# Editing a helical minibinder against the methyltransferase RsmD

The starting design is a 69-residue helical minibinder that lays its first helix against RsmD, the 16S rRNA (guanine(966)-N(2))-methyltransferase from Actinomycetota. All structures and binding outcomes described here are computed, not measured.

Target sequence: MRIVAGSAKGTRLAPVPAGTRPMSDRAREGLFSSLGEEVEEARVLDLFAGTGAIGIEALSRGAAGALFVDPAPAAVKTIGENLRRTKLTARGTVRRVEAMRAVREGRGPFDLVLLDPPYRLEQAHLEALLQEIAGQGVVSPGGRVVLSRSTRTYMPVIPLNWQLERRLSYGDSIVFVFRIP

Starting binder: SINIAFIAMQLRLQLARDTEDARNKVRAFLEGVPLEELEMLAEELRGKGERGRKALEAVEEELRRKRAQ

Predicted structure:
């Protein structure tokens, strides 16, 4: 797994921890090509950060800063290592907390919120998290939420005022990009 | 468009919950939808048969309100 473009292009990331399923290099490339210039100077929130690859790709492409959230100690360690490998440590902050707690802490607003939750995450839990993001002002008006799902899992109820801007398919993954009014 | 089909599916998912809260959220959302888009939603939902019935009823109710104004 490696960074696809930007200042850290071609940097290999640390080995993926057991039980982590990162977005593929191809899916990350497609997502960020679709986002284009929206990434420049963005404030990024990566809520199920895992290896940090998605948020680090944003930083490499010119995002102003990223908050990486994952409750797993192994993920936090891996994100830190990957920030060091890519020389982006100064632009990244890592929090070892659950995504819901991070949302409720009110560190926003963000321009780009990334969700690549485990496919097994309970539907009610994911739906509650999406509603909390909408209700807490986590995303600046005109900002974006990215949700990655399997083609074989449930479609969650989305806050109705989120505008589907893109639906991108990469193998068994579907990536939704919502624009927030 | 892709937004109309997506919104129609989301209305169906919300109303399948069959709760007062879900109905209120849908009604509040539809009040802000322009007449032309409500008409597109109704057409999309008519194509879904029984799965689309509750959502179609909600959209048609709002269409009636807007047309009476």
């Amino acid at each position: 797994m490696r960074i696809v473009a930007g200042s850290a292009k071609g940097t290999r990331l640390a080995p993926v921890p057991a039980g982590t399923r990162p977005m593929s290099d191809r899916a990350r490339e497609g997502l960020f090509s679709s986002l284009g210039e929206e990434v420049e100077e963005a404030r990024v929130l990566d809520l199920f950060a895992g290896t940090g690859a998605i948020g680090i790709e944003a930083l490499s492409r010119g995002a102003a800063g990223a908050l990486f959230v994952d409750p797993a100690p192994a993920a936090v360690k891996t994100i830190g290592e990957n920030l060091r490998r890519t020389k982006l440590t100064a632009r990244g902050t890592v929090r070892r907390v659950e995504a819901m707690r991070a949302v409720r802490e009110g560190r926003g607003p963000f321009d780009l919120v990334l969700l690549d939750p485990p496919y097994r995450l309970e539907q009610a839990h994911l739906e509650a998290l999406l509603q909390e993001i909408a209700g807490q002002g986590v995303v600046s008006p005109g900002g974006r939420v990215v949700l990655s799902r399997s083609t074989r899992t449930y479609m969650p109820v989305i806050p109705l005022n989120w505008q589907l801007e893109r639906r991108l398919s990469y193998g068994d993954s579907i990536v939704f990009v919502f624009r927030i009014p | 468009s892709i937004n109309i089909a997506f919104i129609a599916m989301q209305l169906r998912l919300q109303l399948a919950r069959d709760t007062e809260d879900a109905r209120n959220k849908v009604r509040a959302f539809l009040e802000g939808v322009p007449l032309e888009e409500l008409e597109m939603l109704a057409e999309e939902l008519r194509g879904k048969g029984e799965r689309g019935r509750k959502a179609l009823e909600a959209v048609e109710e709002e269409l009636r309100r807007k047309r009476a104004q």

The binder's first helix follows a target loop running from Met155 to Leu160. Near one end, binder Phe6 reaches hydrophobic residues on the neighboring strands, and farther along, binder Arg17 pairs with target Glu127. Phe29, on the binder's second helix, rests against target Leu160. Throughout, residues numbered up to 69 are the binder's, and those above 100 are the target's.

Each candidate is compared with the parent sequence, meaning the best design up to that point.

## Glutamine 10 to leucine, phenylalanine 29 to arginine

The first candidate edits Gln10, which hydrogen-bonds to the backbone of Pro156 and Ile158 and lies against Val157 and Ile158. It also replaces Phe29, the partner of Leu160.

Predicted binding is much weaker, and the binder cannot be placed reliably. Leucine has no polar group to offer the loop backbone, and arginine brings a charge to a hydrophobic contact, so either edit could be responsible. The starting design remains the parent.

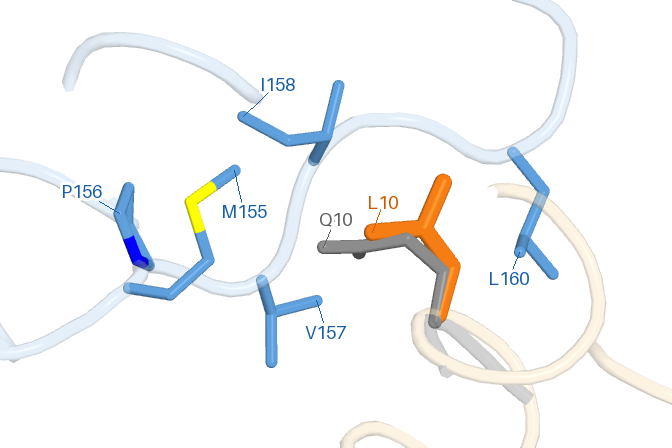
Glutamine 10 to leucine, overlaid on the parent's pose near Pro156, Val157 and Ile158, with the old side chain in gray, the new one in orange and target residues in blue. Each close-up shows one of several predicted models, with close polar atoms joined by dashes; the text follows the consensus of the predictions, so the two can differ.

## Asparagine 3 to glutamate, glutamine 14 to tyrosine

Both edits fall on the first helix, where Asn3 only grazes Leu164 and Gln14 lies against Val157 and Leu160.

The pair makes predicted binding stronger, and both edits enter the parent sequence. Tyr14 keeps the old contacts, adds Ile158, and hydrogen-bonds to Gln131 and the Ile158 backbone. Arg17 now touches Val157 too, while Glu3 stays marginal. Tyrosine is the likelier contributor, since its ring can cover the hydrophobic loop while its hydroxyl finds polar partners.

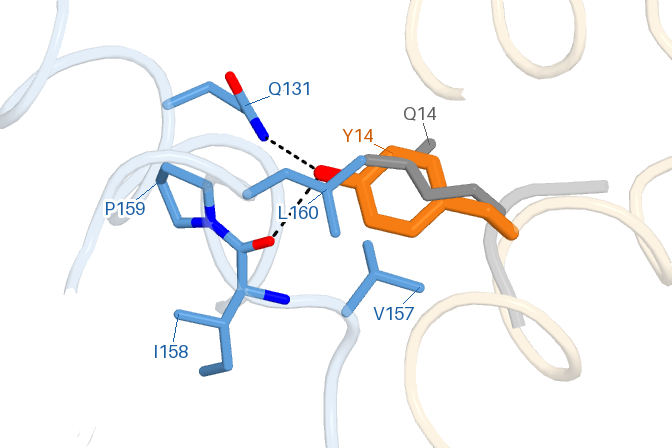
Glutamine 14 to tyrosine, beside Gln131, Val157, Ile158 and Leu160.

## Glutamine 10 to threonine, tyrosine 14 to phenylalanine

This candidate alters Gln10 and Tyr14, both of which hydrogen-bond to the loop backbone and cover Val157 and Ile158.

The result is far weaker predicted binding, with no dependable pose, and neither edit is kept. Threonine is polar but probably too short to stand in for glutamine, and phenylalanine lacks tyrosine's hydroxyl. The cost of each cannot be separated.

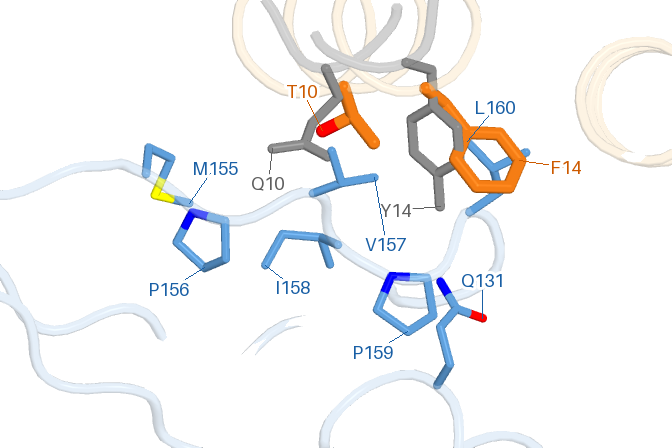
Tyrosine 14 to phenylalanine and glutamine 10 to threonine, with Gln131 and the loop from Met155 to Leu160.

## Isoleucine 2 to threonine, tyrosine 14 to lysine

Ile2 brushes Leu164 and Arg167 at the edge of the site, whereas Tyr14 spans Val157, Ile158 and Leu160 and reaches Gln131.

Predicted binding becomes much weaker, so the parent stands. Thr2 only skims Arg167. Lys14 retains Val157 alone, without either hydrogen bond, and Arg17 loses its contacts with Glu127 and Val157. A flexible, charged chain seems a poor substitute for the ring, and it may unsettle the arginine one helical turn away.

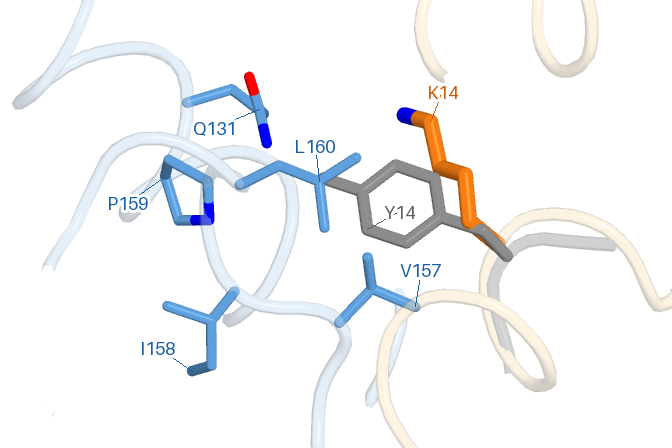
Tyrosine 14 to lysine, near Gln131, Val157, Ile158 and Leu160.

## Methionine 9 to asparagine, tyrosine 14 to arginine

Here Met9, which leans on Met155, is replaced together with the loop-covering Tyr14.

The candidate is predicted to bind far more weakly and is set aside. Asn9 makes no lasting contact. Arg14 still meets Val157 and Leu160 and hydrogen-bonds to the Ile158 backbone, but loses Gln131 and the packing against Ile158. A backbone hydrogen bond apparently cannot make up for thinner hydrophobic cover at these two positions.

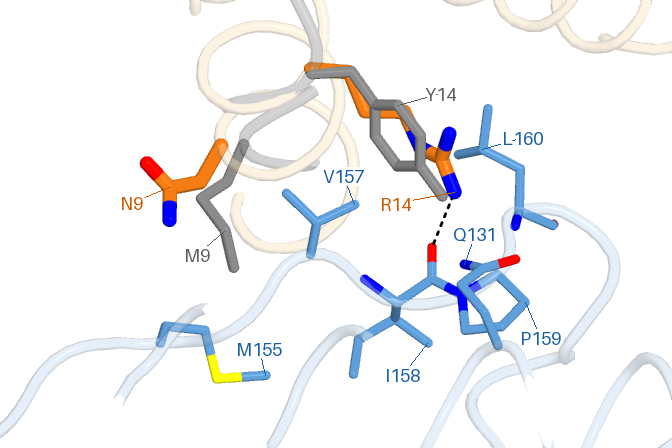
Tyrosine 14 to arginine and methionine 9 to asparagine, with Gln131, Met155, Val157, Ile158 and Leu160.

## Isoleucine 2 to tyrosine, leucine 13 to isoleucine

These edits change the peripheral Ile2, lightly in touch with Leu164 and Arg167, and Leu13, which sits against Met155.

Much weaker predicted binding follows, and both are discarded. With no trustworthy pose, the cause is uncertain. Isoleucine branches closer to the backbone than leucine and may fit poorly beside Met155, or tyrosine may be too bulky at the helix tip.

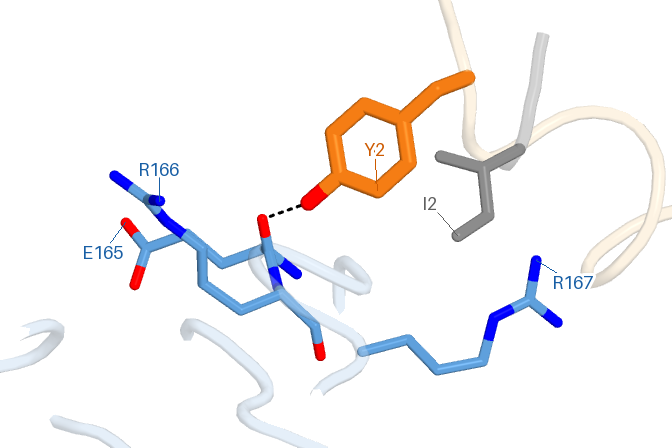
Isoleucine 2 to tyrosine, near Glu165, Arg166 and Arg167.

## Phenylalanine 6 to tyrosine, tyrosine 14 to methionine

In the parent, Phe6 nestles among Met155, Ile158, Leu164, Phe176 and Phe178. This candidate edits it along with Tyr14 and its mixed polar and hydrophobic contacts on the loop.

Predicted binding is far weaker, no settled pose emerges, and the parent is retained. A hydroxyl at position 6 would probably be buried without a partner, while methionine at 14 gives up both ring and hydroxyl.

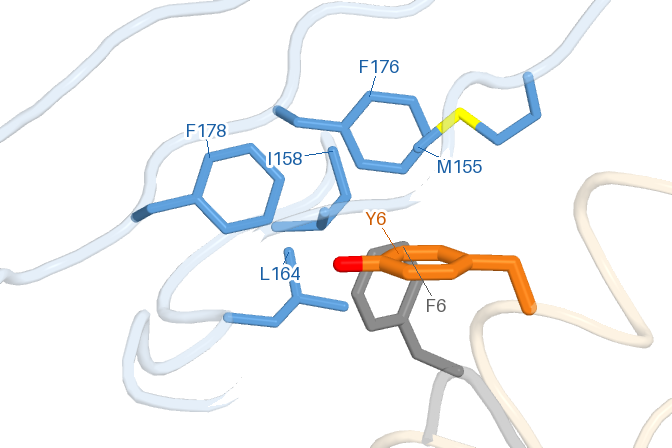
Phenylalanine 6 to tyrosine, among Met155, Ile158, Leu164, Phe176 and Phe178.

## Glutamate 3 to tryptophan, methionine 9 to glutamine

Before these edits, Glu3 makes only glancing contact with Leu164, and Met9 rests on Met155.

The candidate shows weaker predicted binding and is not carried forward. Despite its size, Trp3 gets no better hold on Leu164, and Gln9 hardly reaches Met155. As with asparagine, a polar amide at position 9 appears ill suited to the target's methionine.

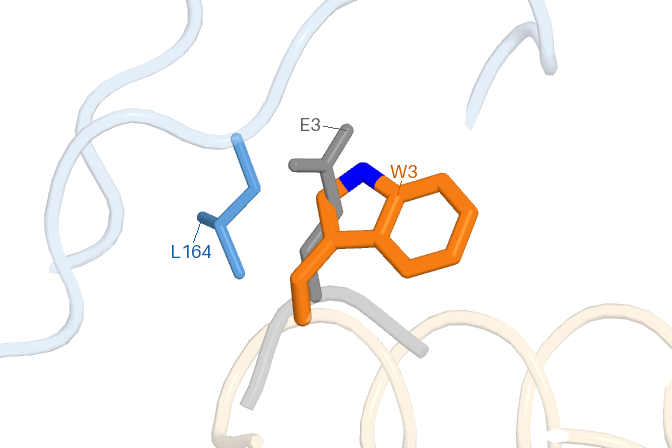
Glutamate 3 to tryptophan, next to Leu164.

## Glutamate 3 to lysine, phenylalanine 6 to leucine

One edit reverses the charge of Glu3 at the fringe of Leu164. The other shrinks Phe6, which occupies the hydrophobic pocket between loop and strands.

Binding is predicted to be much weaker, leaving the parent unchanged. Lys3 has no consistent partner. Leu6 keeps Met155 and Leu164 but loses Ile158, Phe176 and Phe178, and a new contact between Leu13 and Val157 does not compensate. Leucine probably underfills the pocket.

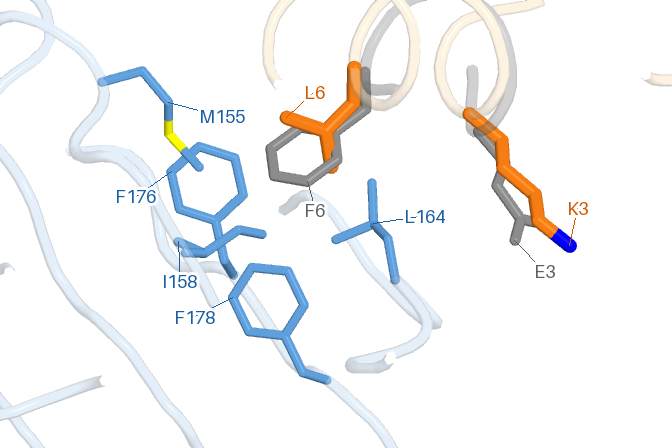
Phenylalanine 6 to leucine and glutamate 3 to lysine, with Met155, Ile158, Leu164, Phe176 and Phe178.

## Methionine 9 to tryptophan, phenylalanine 29 to tryptophan

This candidate enlarges two hydrophobic side chains, Met9 against Met155 and Phe29 against Leu160.

Predicted binding comes out weaker, and the edits are dropped. Both tryptophans keep the old partners, and Trp29 adds a hydrogen bond to the Leu160 backbone. However, Phe6 loses Ile158 and Tyr14 loses Gln131. The added bulk may shift the helix enough to loosen its other contacts.

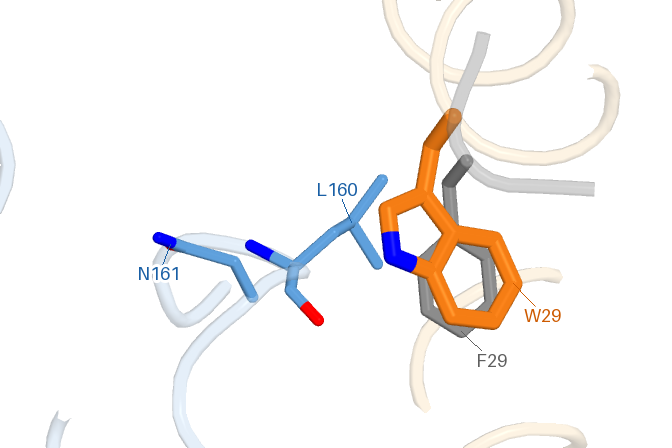
Phenylalanine 29 to tryptophan, beside Leu160 and Asn161.

## Arginine 17 to lysine, phenylalanine 29 to valine

Arg17 forms a salt bridge with Glu127 and touches Val157, while Phe29 covers Leu160. Both become smaller here.

The prediction is for far weaker binding, without a reliable pose, so neither edit survives. Lysine preserves the charge but lacks arginine's reach and broad hydrogen-bonding group, and valine may fall short of Leu160.

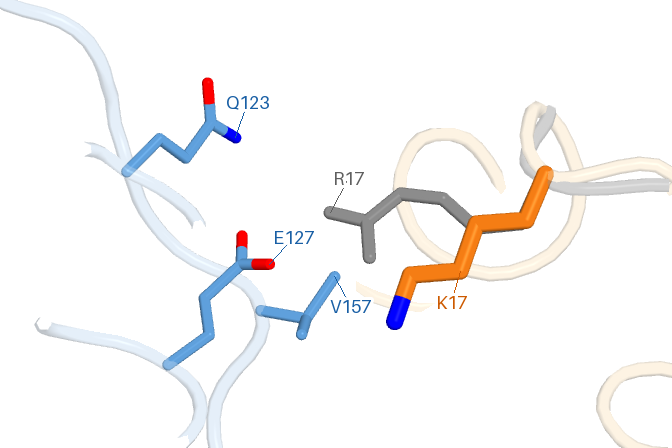
Arginine 17 to lysine, overlaid on the parent's pose near Gln123, Glu127 and Val157.

## Isoleucine 2 to glutamate, leucine 41 to isoleucine

Ile2 grazes Leu164 and Arg167, and Leu41, on the third helix, has no regular contact with the target.

With these edits predicted binding is stronger, and the candidate becomes the parent sequence. Glu2 forms a salt bridge with Arg167, while Ile41 stays off the interface. The charge pair, which neither isoleucine nor threonine can make, is the plausible explanation, although an effect of Ile41 on the binder's fold cannot be excluded.

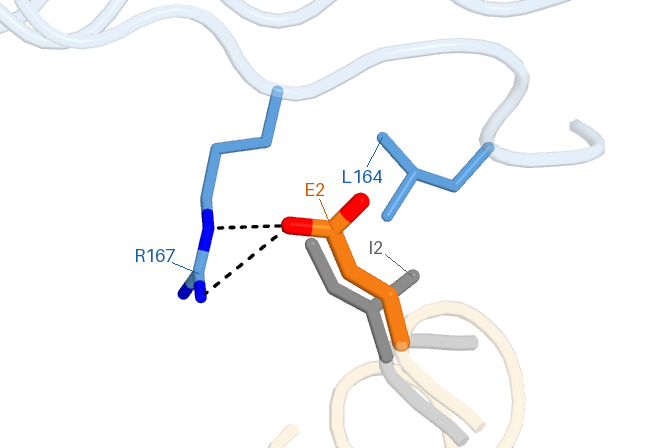
Isoleucine 2 to glutamate, beside Leu164 and Arg167.

## Alanine 22 to glycine, arginine 51 to glutamate

Neither Ala22, on the second helix, nor Arg51, on the fourth, holds a contact with the target.

Predicted binding is essentially unchanged, and the parent is kept. The new residues are also out of contact, which probably explains the indifference. Leu11 picks up Leu160, and Tyr14 regains packing against Ile158 that the current parent lacks, with no evident benefit.

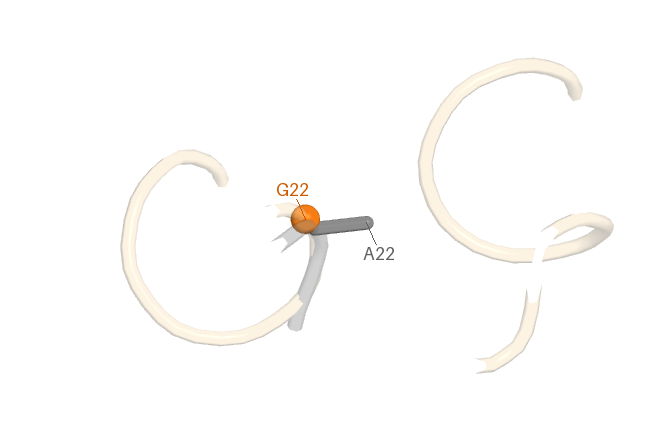
Alanine 22 to glycine, with no target residue close enough to be drawn.

## Methionine 40 to alanine, arginine 51 to glutamate

The same edit at Arg51 is now paired with trimming Met40 on the third helix, which likewise has no steady partner on the target.

Again predicted binding stays about level, and the edits are not adopted. Neither new residue engages the target, though Tyr14 once more meets Ile158. These positions seem to have little bearing on the interface.

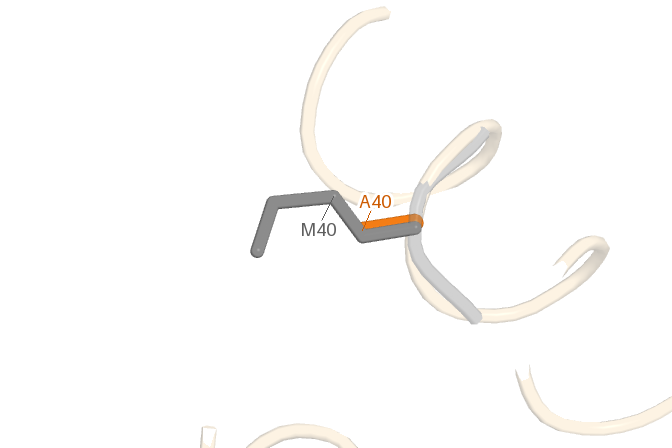
Methionine 40 to alanine, with no target residue near enough to show.

## Glutamine 10 to tyrosine, tyrosine 14 to tryptophan

Gln10 still hydrogen-bonds to the Pro156 and Ile158 backbone. In the current parent, Tyr14 covers Val157 and Leu160 and bonds to the Ile158 backbone, but no longer to Gln131.

Enlarging both makes predicted binding much weaker, with no credible pose, and the parent stays. The larger rings probably crowd the loop and disrupt its hydrogen bonds to the binder.

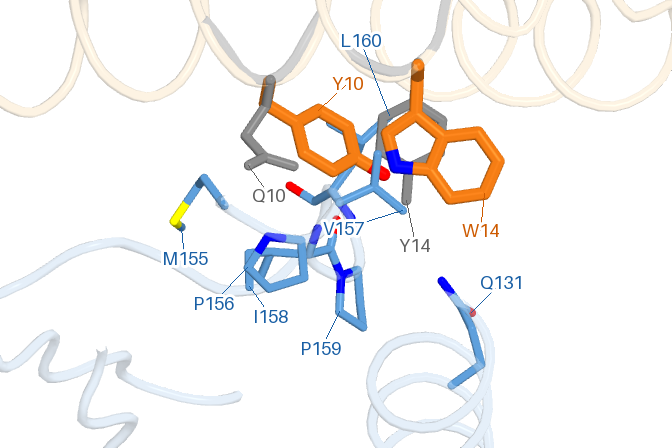
Glutamine 10 to tyrosine and tyrosine 14 to tryptophan, overlaid on the parent's pose with Gln131 and the loop from Met155 to Leu160.

## What the predictions favor on RsmD

The best design carries isoleucine 2 to glutamate, asparagine 3 to glutamate, glutamine 14 to tyrosine and leucine 41 to isoleucine. Its predicted binding is far stronger than the starting design's, and its interface is modelled with confidence.

Final binder: SEEIAFIAMQLRLYLARDTEDARNKVRAFLEGVPLEELEMIAEELRGKGERGRKALEAVEEELRRKRAQ

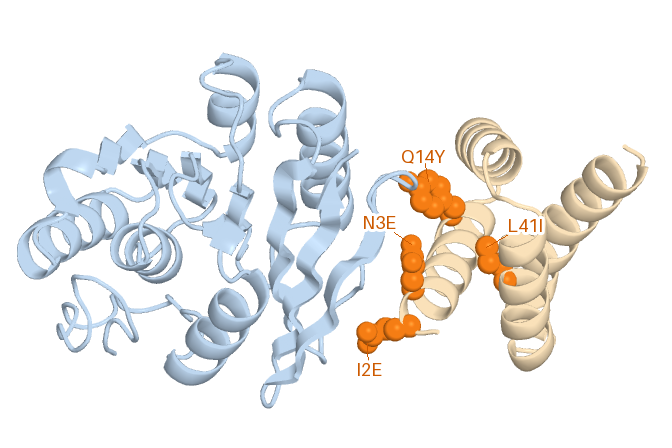
The whole final complex, with the target in pale blue, the binder in pale orange and side chains that differ from the start as orange spheres.

Because every candidate pairs two edits, preferences at single positions are inferences. The predictions favor a helix that covers the Met155 to Leu160 loop while hydrogen-bonding to its backbone, using glutamine at binder position 10 and tyrosine at 14. Tyrosine's bond to the Ile158 backbone persists in the final design, whereas its bond to Gln131 appears dispensable.

The hydrophobic contacts favor a close fit: phenylalanine at 6 in the pocket lined by Leu164, Phe176 and Phe178, methionine at 9 and leucine at 13 against Met155, and phenylalanine at 29 on Leu160. Complementary charges flank them, with Glu2 meeting Arg167 and Arg17 meeting Glu127. Position 3 contributes little direct contact, and 22, 40 and 51 tolerate the edits tried.

The predictions argue against replacing Gln10 or Tyr14, shrinking Phe6 or giving it a hydroxyl, putting polar residues at 9 or 29, shortening Arg17, and adding bulk where the existing side chains already reach the target.